Student: The target is an NTF2 domain-containing protein from Mortierellaceae, possibly a single domain of it.

Target sequence: MLHAQIAAGFSQTYFDIVKNDSNPKDFTNFYRADSLLNVNAKPVAGVDNICKELAGVYSSMRLLNTVTLSQPSEKDILVVVAGRSEKISGDETLSVSHTFLLKSIDGTKDFYVLNHVMAYKDL

The starting antibody Fv, with heavy chain (HC) and light chain (LC): VH: EVKLLESGPGLVQPSQTLSLTCTVSGFYSFSTELSWVRQPPGKGLEWIAAIILDVIKEYNSALKSRLSINRDTSKSQVFLKMNSLQTEDTAIYFCTRSGEGSVLGYWGPGTMVTVSS VL: DIQMTQSPPSLSASLGDKVTITCQASQDISKYLAWYQQKPGKAPRQLIRYASKLQLGTPSRFSGSGSGRDFSFSISNVASEDIASYYCLQYDSPYTFGAGTKLEIK

Structure prediction before any mutation:
Amino acid sequence: MLHAQIAAGFSQTYFDIVKNDSNPKDFTNFYRADSLLNVNAKPVAGVDNICKELAGVYSSMRLLNTVTLSQPSEKDILVVVAGRSEKISGDETLSVSHTFLLKSIDGTKDFYVLNHVMAYKDL
Amino acid sequence: EVKLLESGPGLVQPSQTLSLTCTVSGFYSFSTELSWVRQPPGKGLEWIAAIILDVIKEYNSALKSRLSINRDTSKSQVFLKMNSLQTEDTAIYFCTRSGEGSVLGYWGPGTMVTVSS
Amino acid sequence: DIQMTQSPPSLSASLGDKVTITCQASQDISKYLAWYQQKPGKAPRQLIRYASKLQLGTPSRFSGSGSGRDFSFSISNVASEDIASYYCLQYDSPYTFGAGTKLEIK
């Protein structure tokens, strides 16, 4: 199924960046001006703000593994990633959930993250 | 900046296998699609194959049995193979990609392939 | 496979004319249609995406419309630099070009 393959490729690309580099510039190409991030009910808008928030969050933990699920909606793809991470400041392991809405750019196979919801228990 | 450059054998004989390479720079997106499109002399455009990432491959149904598309991300290259060439496969072969909100918006200059004895 | 019927195959116009080219899809493709211009010896250039959205750098005298199966592309105030072949592309599943329309200035 095409949507599952795209979601897997997206997840691999995205989380390889998370594992190897948390520079805010590395996330810029995933988001656009109309994108919205929500981290534990904290909304963040604007590409620069989103990328800085993500880099800060991702640098505070080390990603261990992920499981990716997806569901199509017309040309768009809902991607859910269940992740486990380890806090840098301790030995605590966290469950980190991501929901991405991958918005097709005008029906093409070119996508950006329109919505990103991240949740983990360190609220 | 996205740049595409095709390379190929130029002249090939019928029944042989065509091997084409597209060298790509300026990669921007996880979902960037790269396609091959051909144009016989004096005729229209024909989409033949696409690859997204390393694993998602699509082929023109009329040509599918003769085609294979692959990607080497370490060298920023995409390869097309077409088996059992015939004179009707004579065309300019373009590589082209989507991205930045375009569909097949970036094109190489094309490479001429002539299938002749 | 989705088939695209493009007409006319050729078109002769005077400077300043308005010309219209059509594409008909064999099935509903929503608005997943693009238009390309190709000048002799050059690679195609995308002019329009999503049936009617002009690409950056496309002059405003170019326009597109339609949805479903029937699509139109128009050039108002035809200029000499518009001498080219024009192609539609459906990109709903996976890709099909129309046969093309050659525009000449008389």

Where is the site?

Tutor: Numbering each chain sequentially, it spans the target's helical residues from L2 to T13, N29 and F30, strand residues F111 and Y112, and loops that include K75 and the stretch from D106 to D110. All structures and binding effects here come from prediction rather than measurement.

Student: What does the substitution HC I56V do?

Tutor: Predicted affinity increases. In CDR-H2, valine rests against target L2, Q5 and I6 just as isoleucine does, while HC V103 loses its packing on target T108. The smaller side chain may fit the helix more comfortably, though the contacts show no clear cause. This variant becomes the parent sequence.

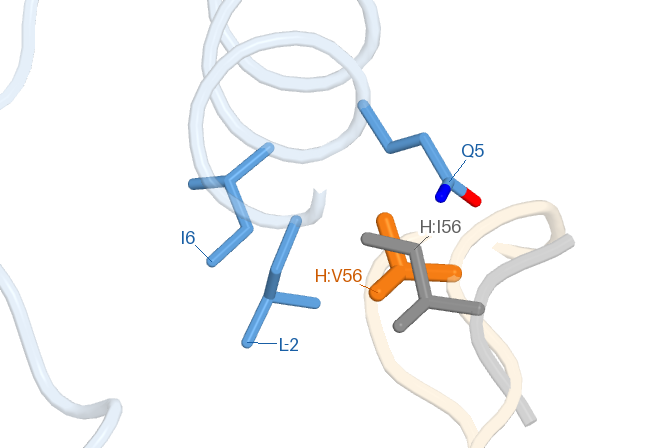
HC I56V beside target L2, Q5 and I6, with the old side chain gray, the new one orange and target residues blue. Dashes in these pictures mark polar contacts in a single prediction; a bond that most other predictions lack is treated as absent in the text.

Student: What about HC F30K and G99R with LC Y91P?

Tutor: This variant is far less likely to bind, by the model, and has no reliable placement on the target. In the parent sequence, HC F30 lies against target F10, T13, F30 and F111, and HC G99 grazes D110. LC Y91 hydrogen-bonds to the target's D106 backbone and contacts G107 and T108. Charge in an aromatic patch, bulk replacing glycine, or proline replacing tyrosine could each be responsible. The parent sequence stays.

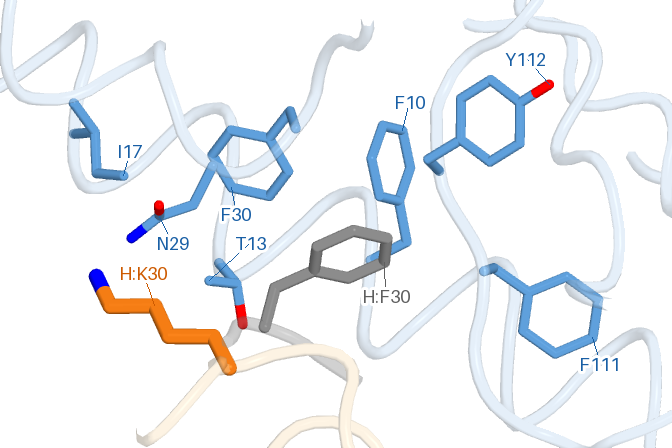
HC F30K with target F10, T13, F30, F111 and neighbors.

Student: And HC V55T?

Tutor: Predicted affinity is essentially unchanged. Both side chains only brush target Q5, so the new hydroxyl probably has little to do. HC S31 gains packing on target F111, but the substitution is not kept.

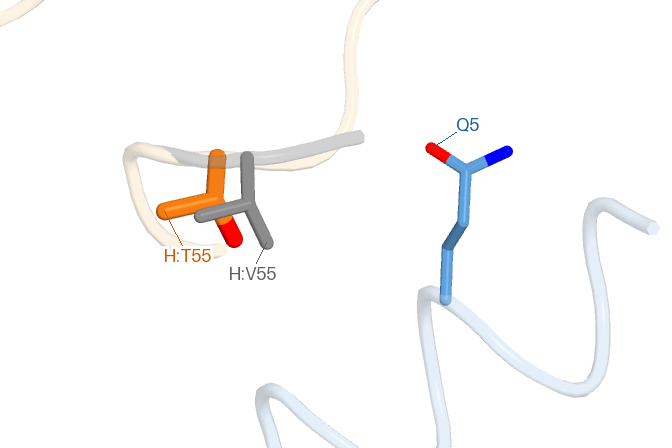
HC V55T near target Q5.

Student: How does HC L104F with LC S93D fare?

Tutor: It is superior by the score. Neither position, in CDR-H3 and CDR-L3 respectively, touches the target consistently before or after, so contacts don't explain the gain. Both substitutions enter the parent sequence.

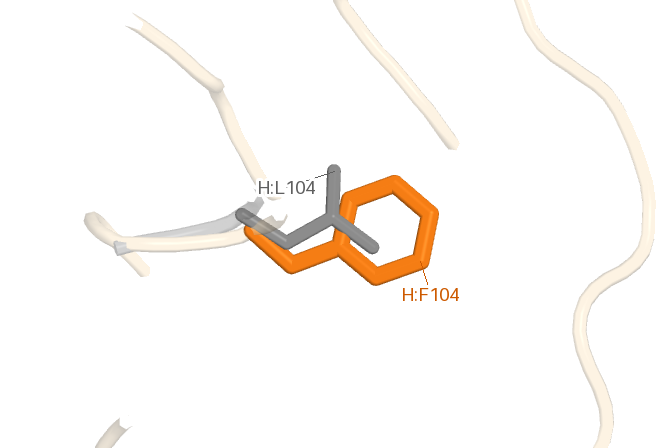
HC L104F, with no target residue close enough to draw.

Student: What happens with HC E33Q plus LC Q55E and P94S?

Tutor: The modelled interface improves. HC E33 in CDR-H1 forms a salt bridge with target K109, which glutamine merely skims, and the LC positions have no stable contact either way. HC S31 trades a hydrogen bond to the target's K109 backbone for one to D110. HC E58 gains packing on target L2, while HC F30 loses it on T13 and L102. That salt bridge appears dispensable, but no substitution can be credited alone. All three carry forward.

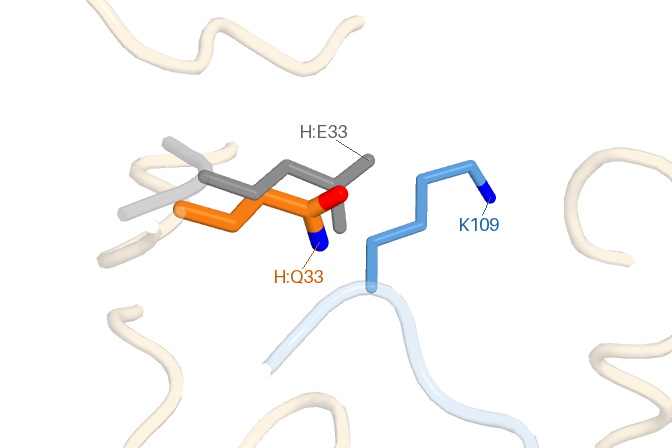
HC E33Q beside target K109.

Student: What about HC E58S and S102F?

Tutor: Predicted affinity decreases. Serine gives up HC E58's salt bridge with target K109 and its packing on L2, and LC Y95 loses its hydrogen bond to K109. In CDR-H3, phenylalanine loses even serine's faint contact with target T108. Leaving K109 without these polar partners is a plausible cost, and the parent sequence stands.

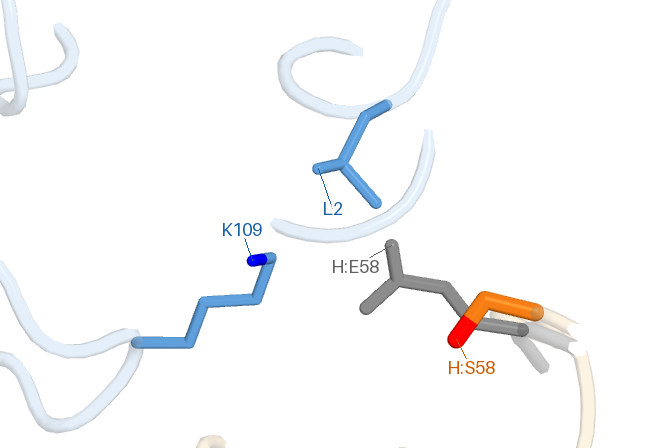
HC E58S with target L2 and K109.

Student: What does HC D54K do?

Tutor: By the score, it is about level with the parent sequence. Neither residue holds a contact with the target, which probably explains why reversing this CDR-H2 charge matters so little. It is not adopted.

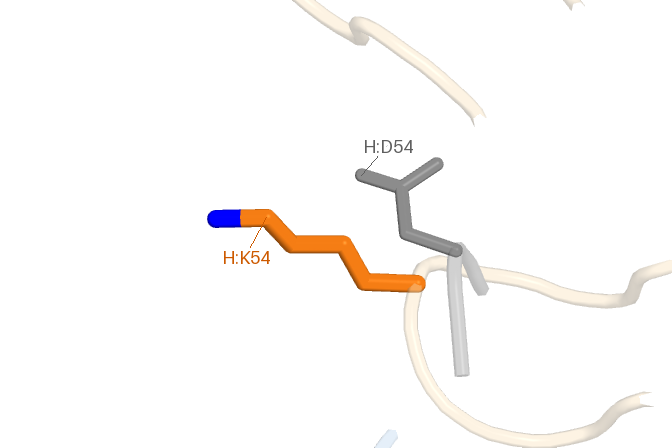
HC D54K, with no target residue within drawing range.

Student: And HC I52Y with L53A?

Tutor: The modelled interface deteriorates, so neither is kept. Tyrosine leans on target K109 as isoleucine does, but alanine loses leucine's contact with target G9. Glycine leaves a shallow space on a helix that leucine can cover, so losing that cover may outweigh HC F30's regained contact with target T13.

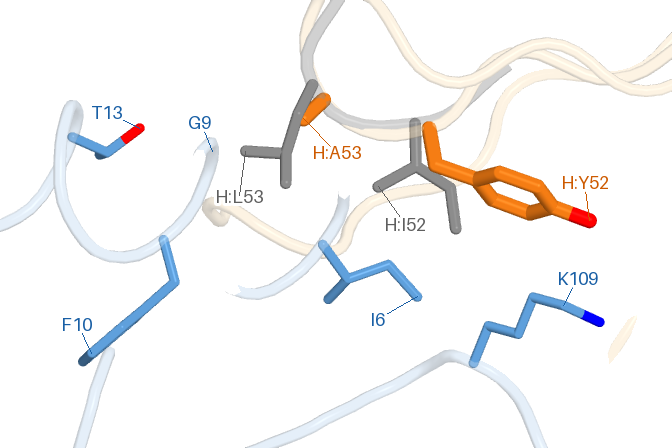
HC L53A and I52Y with target I6, G9, F10, T13 and K109.

Student: How about HC Y28S, Q33E and V103A?

Tutor: The model makes this variant less likely to bind. HC S28 grazes target N29, where tyrosine has no lasting contact, and HC A103 only skims T108, like valine. Restoring HC E33 does not restore its salt bridge with target K109. These marginal contacts leave the decline unexplained, and the parent sequence remains.

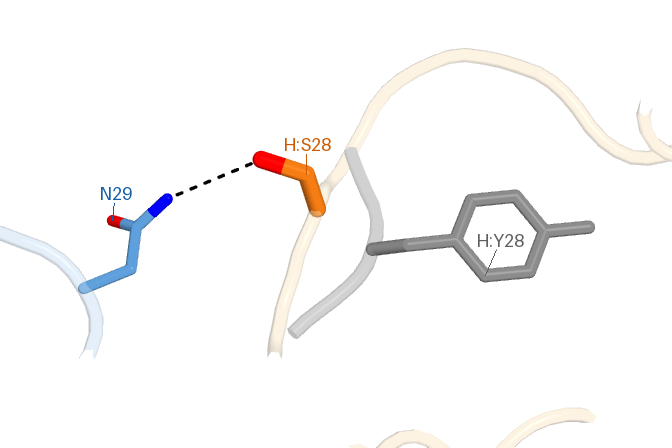
HC Y28S near target N29.

Student: What comes of HC V56I with LC D92S and D93S?

Tutor: It is inferior by the score and is set aside. Isoleucine keeps valine's contacts with target Q5 and I6, though HC E58 loses its packing on L2. LC S92 retains the backbone hydrogen bond to target K75 but cannot form aspartate's salt bridge, and LC position 93 still has no regular partner. Both the lost charge pair and undoing the favorable valine substitution may contribute.

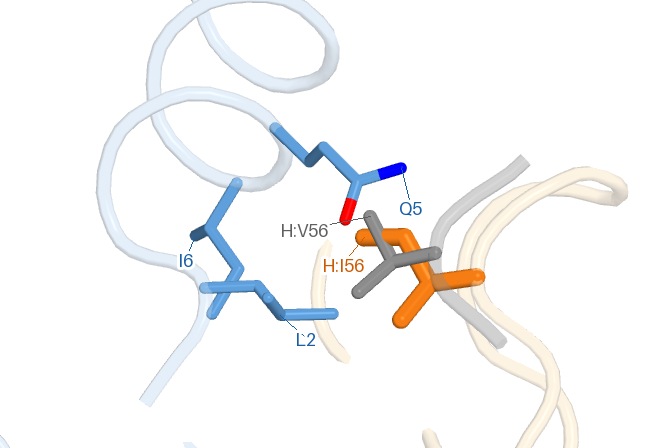
HC V56I against target L2, Q5 and I6.

Student: What about HC V56L and E58D with LC Y95K?

Tutor: Predicted affinity decreases sharply, and the antibody shifts on the target. Leucine still meets target Q5 and I6, but the shorter HC D58 loses L2 and K109. LC K95 drops tyrosine's hydrogen bond to target K109 and might repel it. HC S31, E100 and G101 all lose hydrogen bonds to target D110. New contacts, including LC Y32 with target K109 and LC Y50 with K75, apparently cannot compensate. The parent sequence is retained.

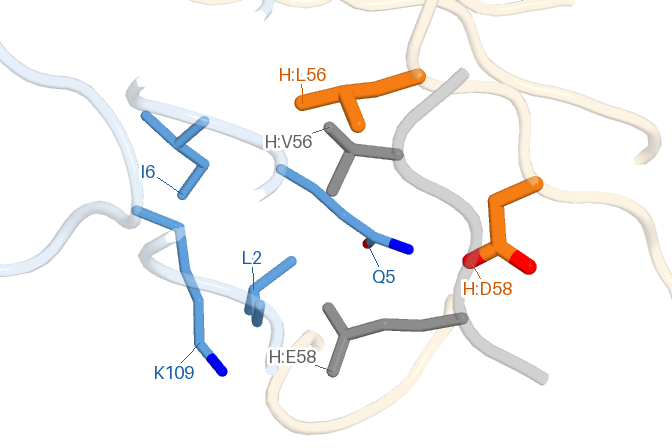
HC V56L and E58D with target L2, Q5, I6 and K109.

Student: And HC L53A with LC K53S?

Tutor: The modelled interface deteriorates. Alanine again leaves target G9, while serine in CDR-L2 loses lysine's packing and salt bridge with target D106. HC F30 picks up target T13 and L102, but the variant is not kept. Both variants with HC L53A decline, which suggests leucine is useful, though neither isolates it.

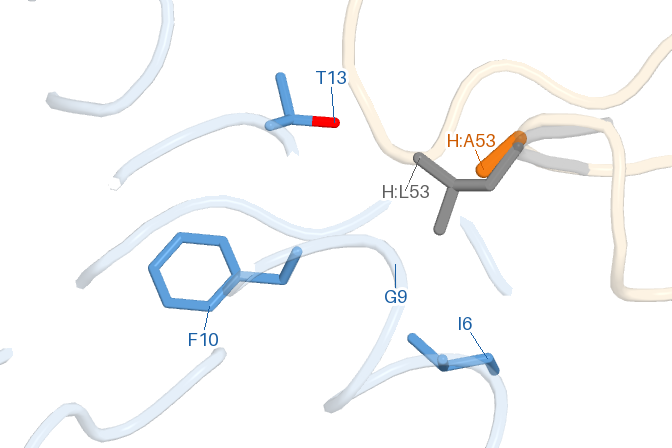
HC L53A with target I6, G9, F10 and T13.

Student: What does HC S31E do?

Tutor: By the model, it is much less likely to bind, so serine stays. Serine hydrogen-bonds to target D110 and the F111 backbone and packs against both residues, whereas glutamate keeps only the F111 packing. Hydrogen bonds to D110 also move from the HC E100 and G101 backbones to HC S98 and G99. A longer, negative side chain probably crowds this spot and repels the aspartate.

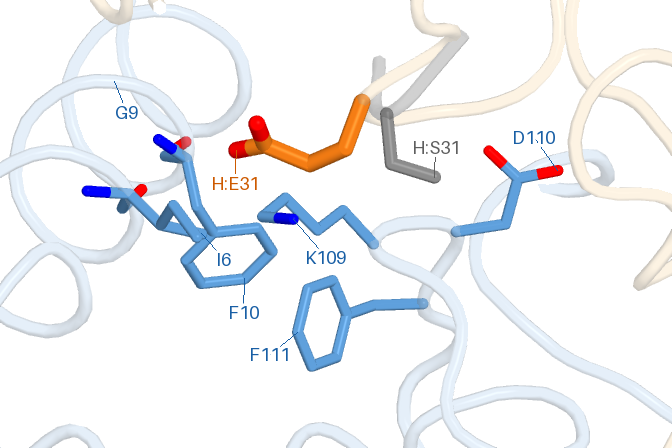
HC S31E with target K109, D110, F111 and neighbors.

Student: How does HC F30Y with LC Y32Q and D92S fare?

Tutor: Predicted affinity decreases. HC Y30 keeps target F10, F30 and F111 and hydrogen-bonds to the F111 backbone, but loses Y112, while HC S31 stops packing on F111. LC Q32 keeps tyrosine's packing on target K75 and G107 and adds hydrogen bonds to K75 and the G107 backbone. LC S92 loses both its salt bridge and its backbone hydrogen bond with K75. The added bonds seemingly don't repay these losses, and the parent sequence holds.

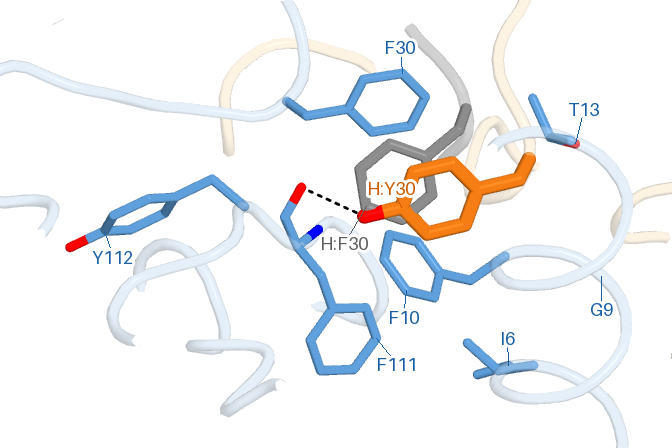
HC F30Y with target F10, F30, F111, Y112 and neighbors.

Student: Which design is best overall?

Tutor: The one with HC E33Q, I56V and L104F and LC Q55E, S93D and P94S. It is far superior to the start by the score, and its interface is confidently predicted.

Final sequences: VH: EVKLLESGPGLVQPSQTLSLTCTVSGFYSFSTQLSWVRQPPGKGLEWIAAIILDVVKEYNSALKSRLSINRDTSKSQVFLKMNSLQTEDTAIYFCTRSGEGSVFGYWGPGTMVTVSS VL: DIQMTQSPPSLSASLGDKVTITCQASQDISKYLAWYQQKPGKAPRQLIRYASKLELGTPSRFSGSGSGRDFSFSISNVASEDIASYYCLQYDDSYTFGAGTKLEIK

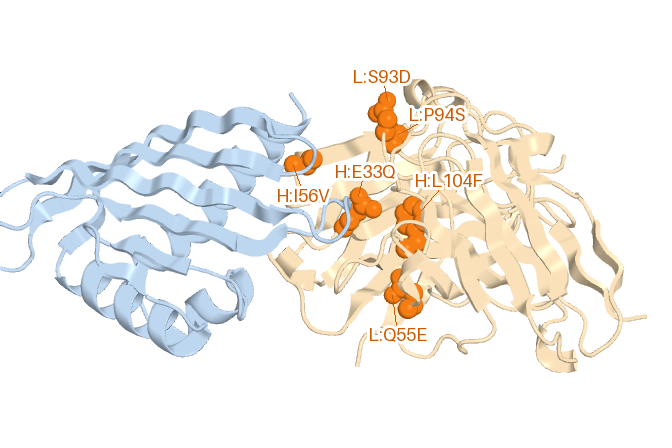
The final complex, target pale blue and binder pale orange, with side chains that differ from the start as orange spheres.

Student: So what does this target want from a binder?

Tutor: The predictions favor nonpolar side chains along its helices: phenylalanine at HC 30 in the aromatic patch, leucine at HC 53 over target G9, and valine rather than isoleucine at HC 56. They favor a small hydrogen-bonding serine at HC 31, joining the CDR-H3 backbone around target D110.

The target's loop charges have complementary partners. Target K109 meets HC E58 and the hydroxyl of LC Y95, K75 meets LC D92, and D106 meets LC R49 and K53, with LC Y32, Y50 and Y91 packed around these loops.

The model argues against glutamate at HC 31 and, less certainly because the substitutions come in groups, against lysine at HC 30 or LC 95, proline at LC 91, arginine at HC 99, and shortening HC L53, HC E58, LC K53 or LC D92.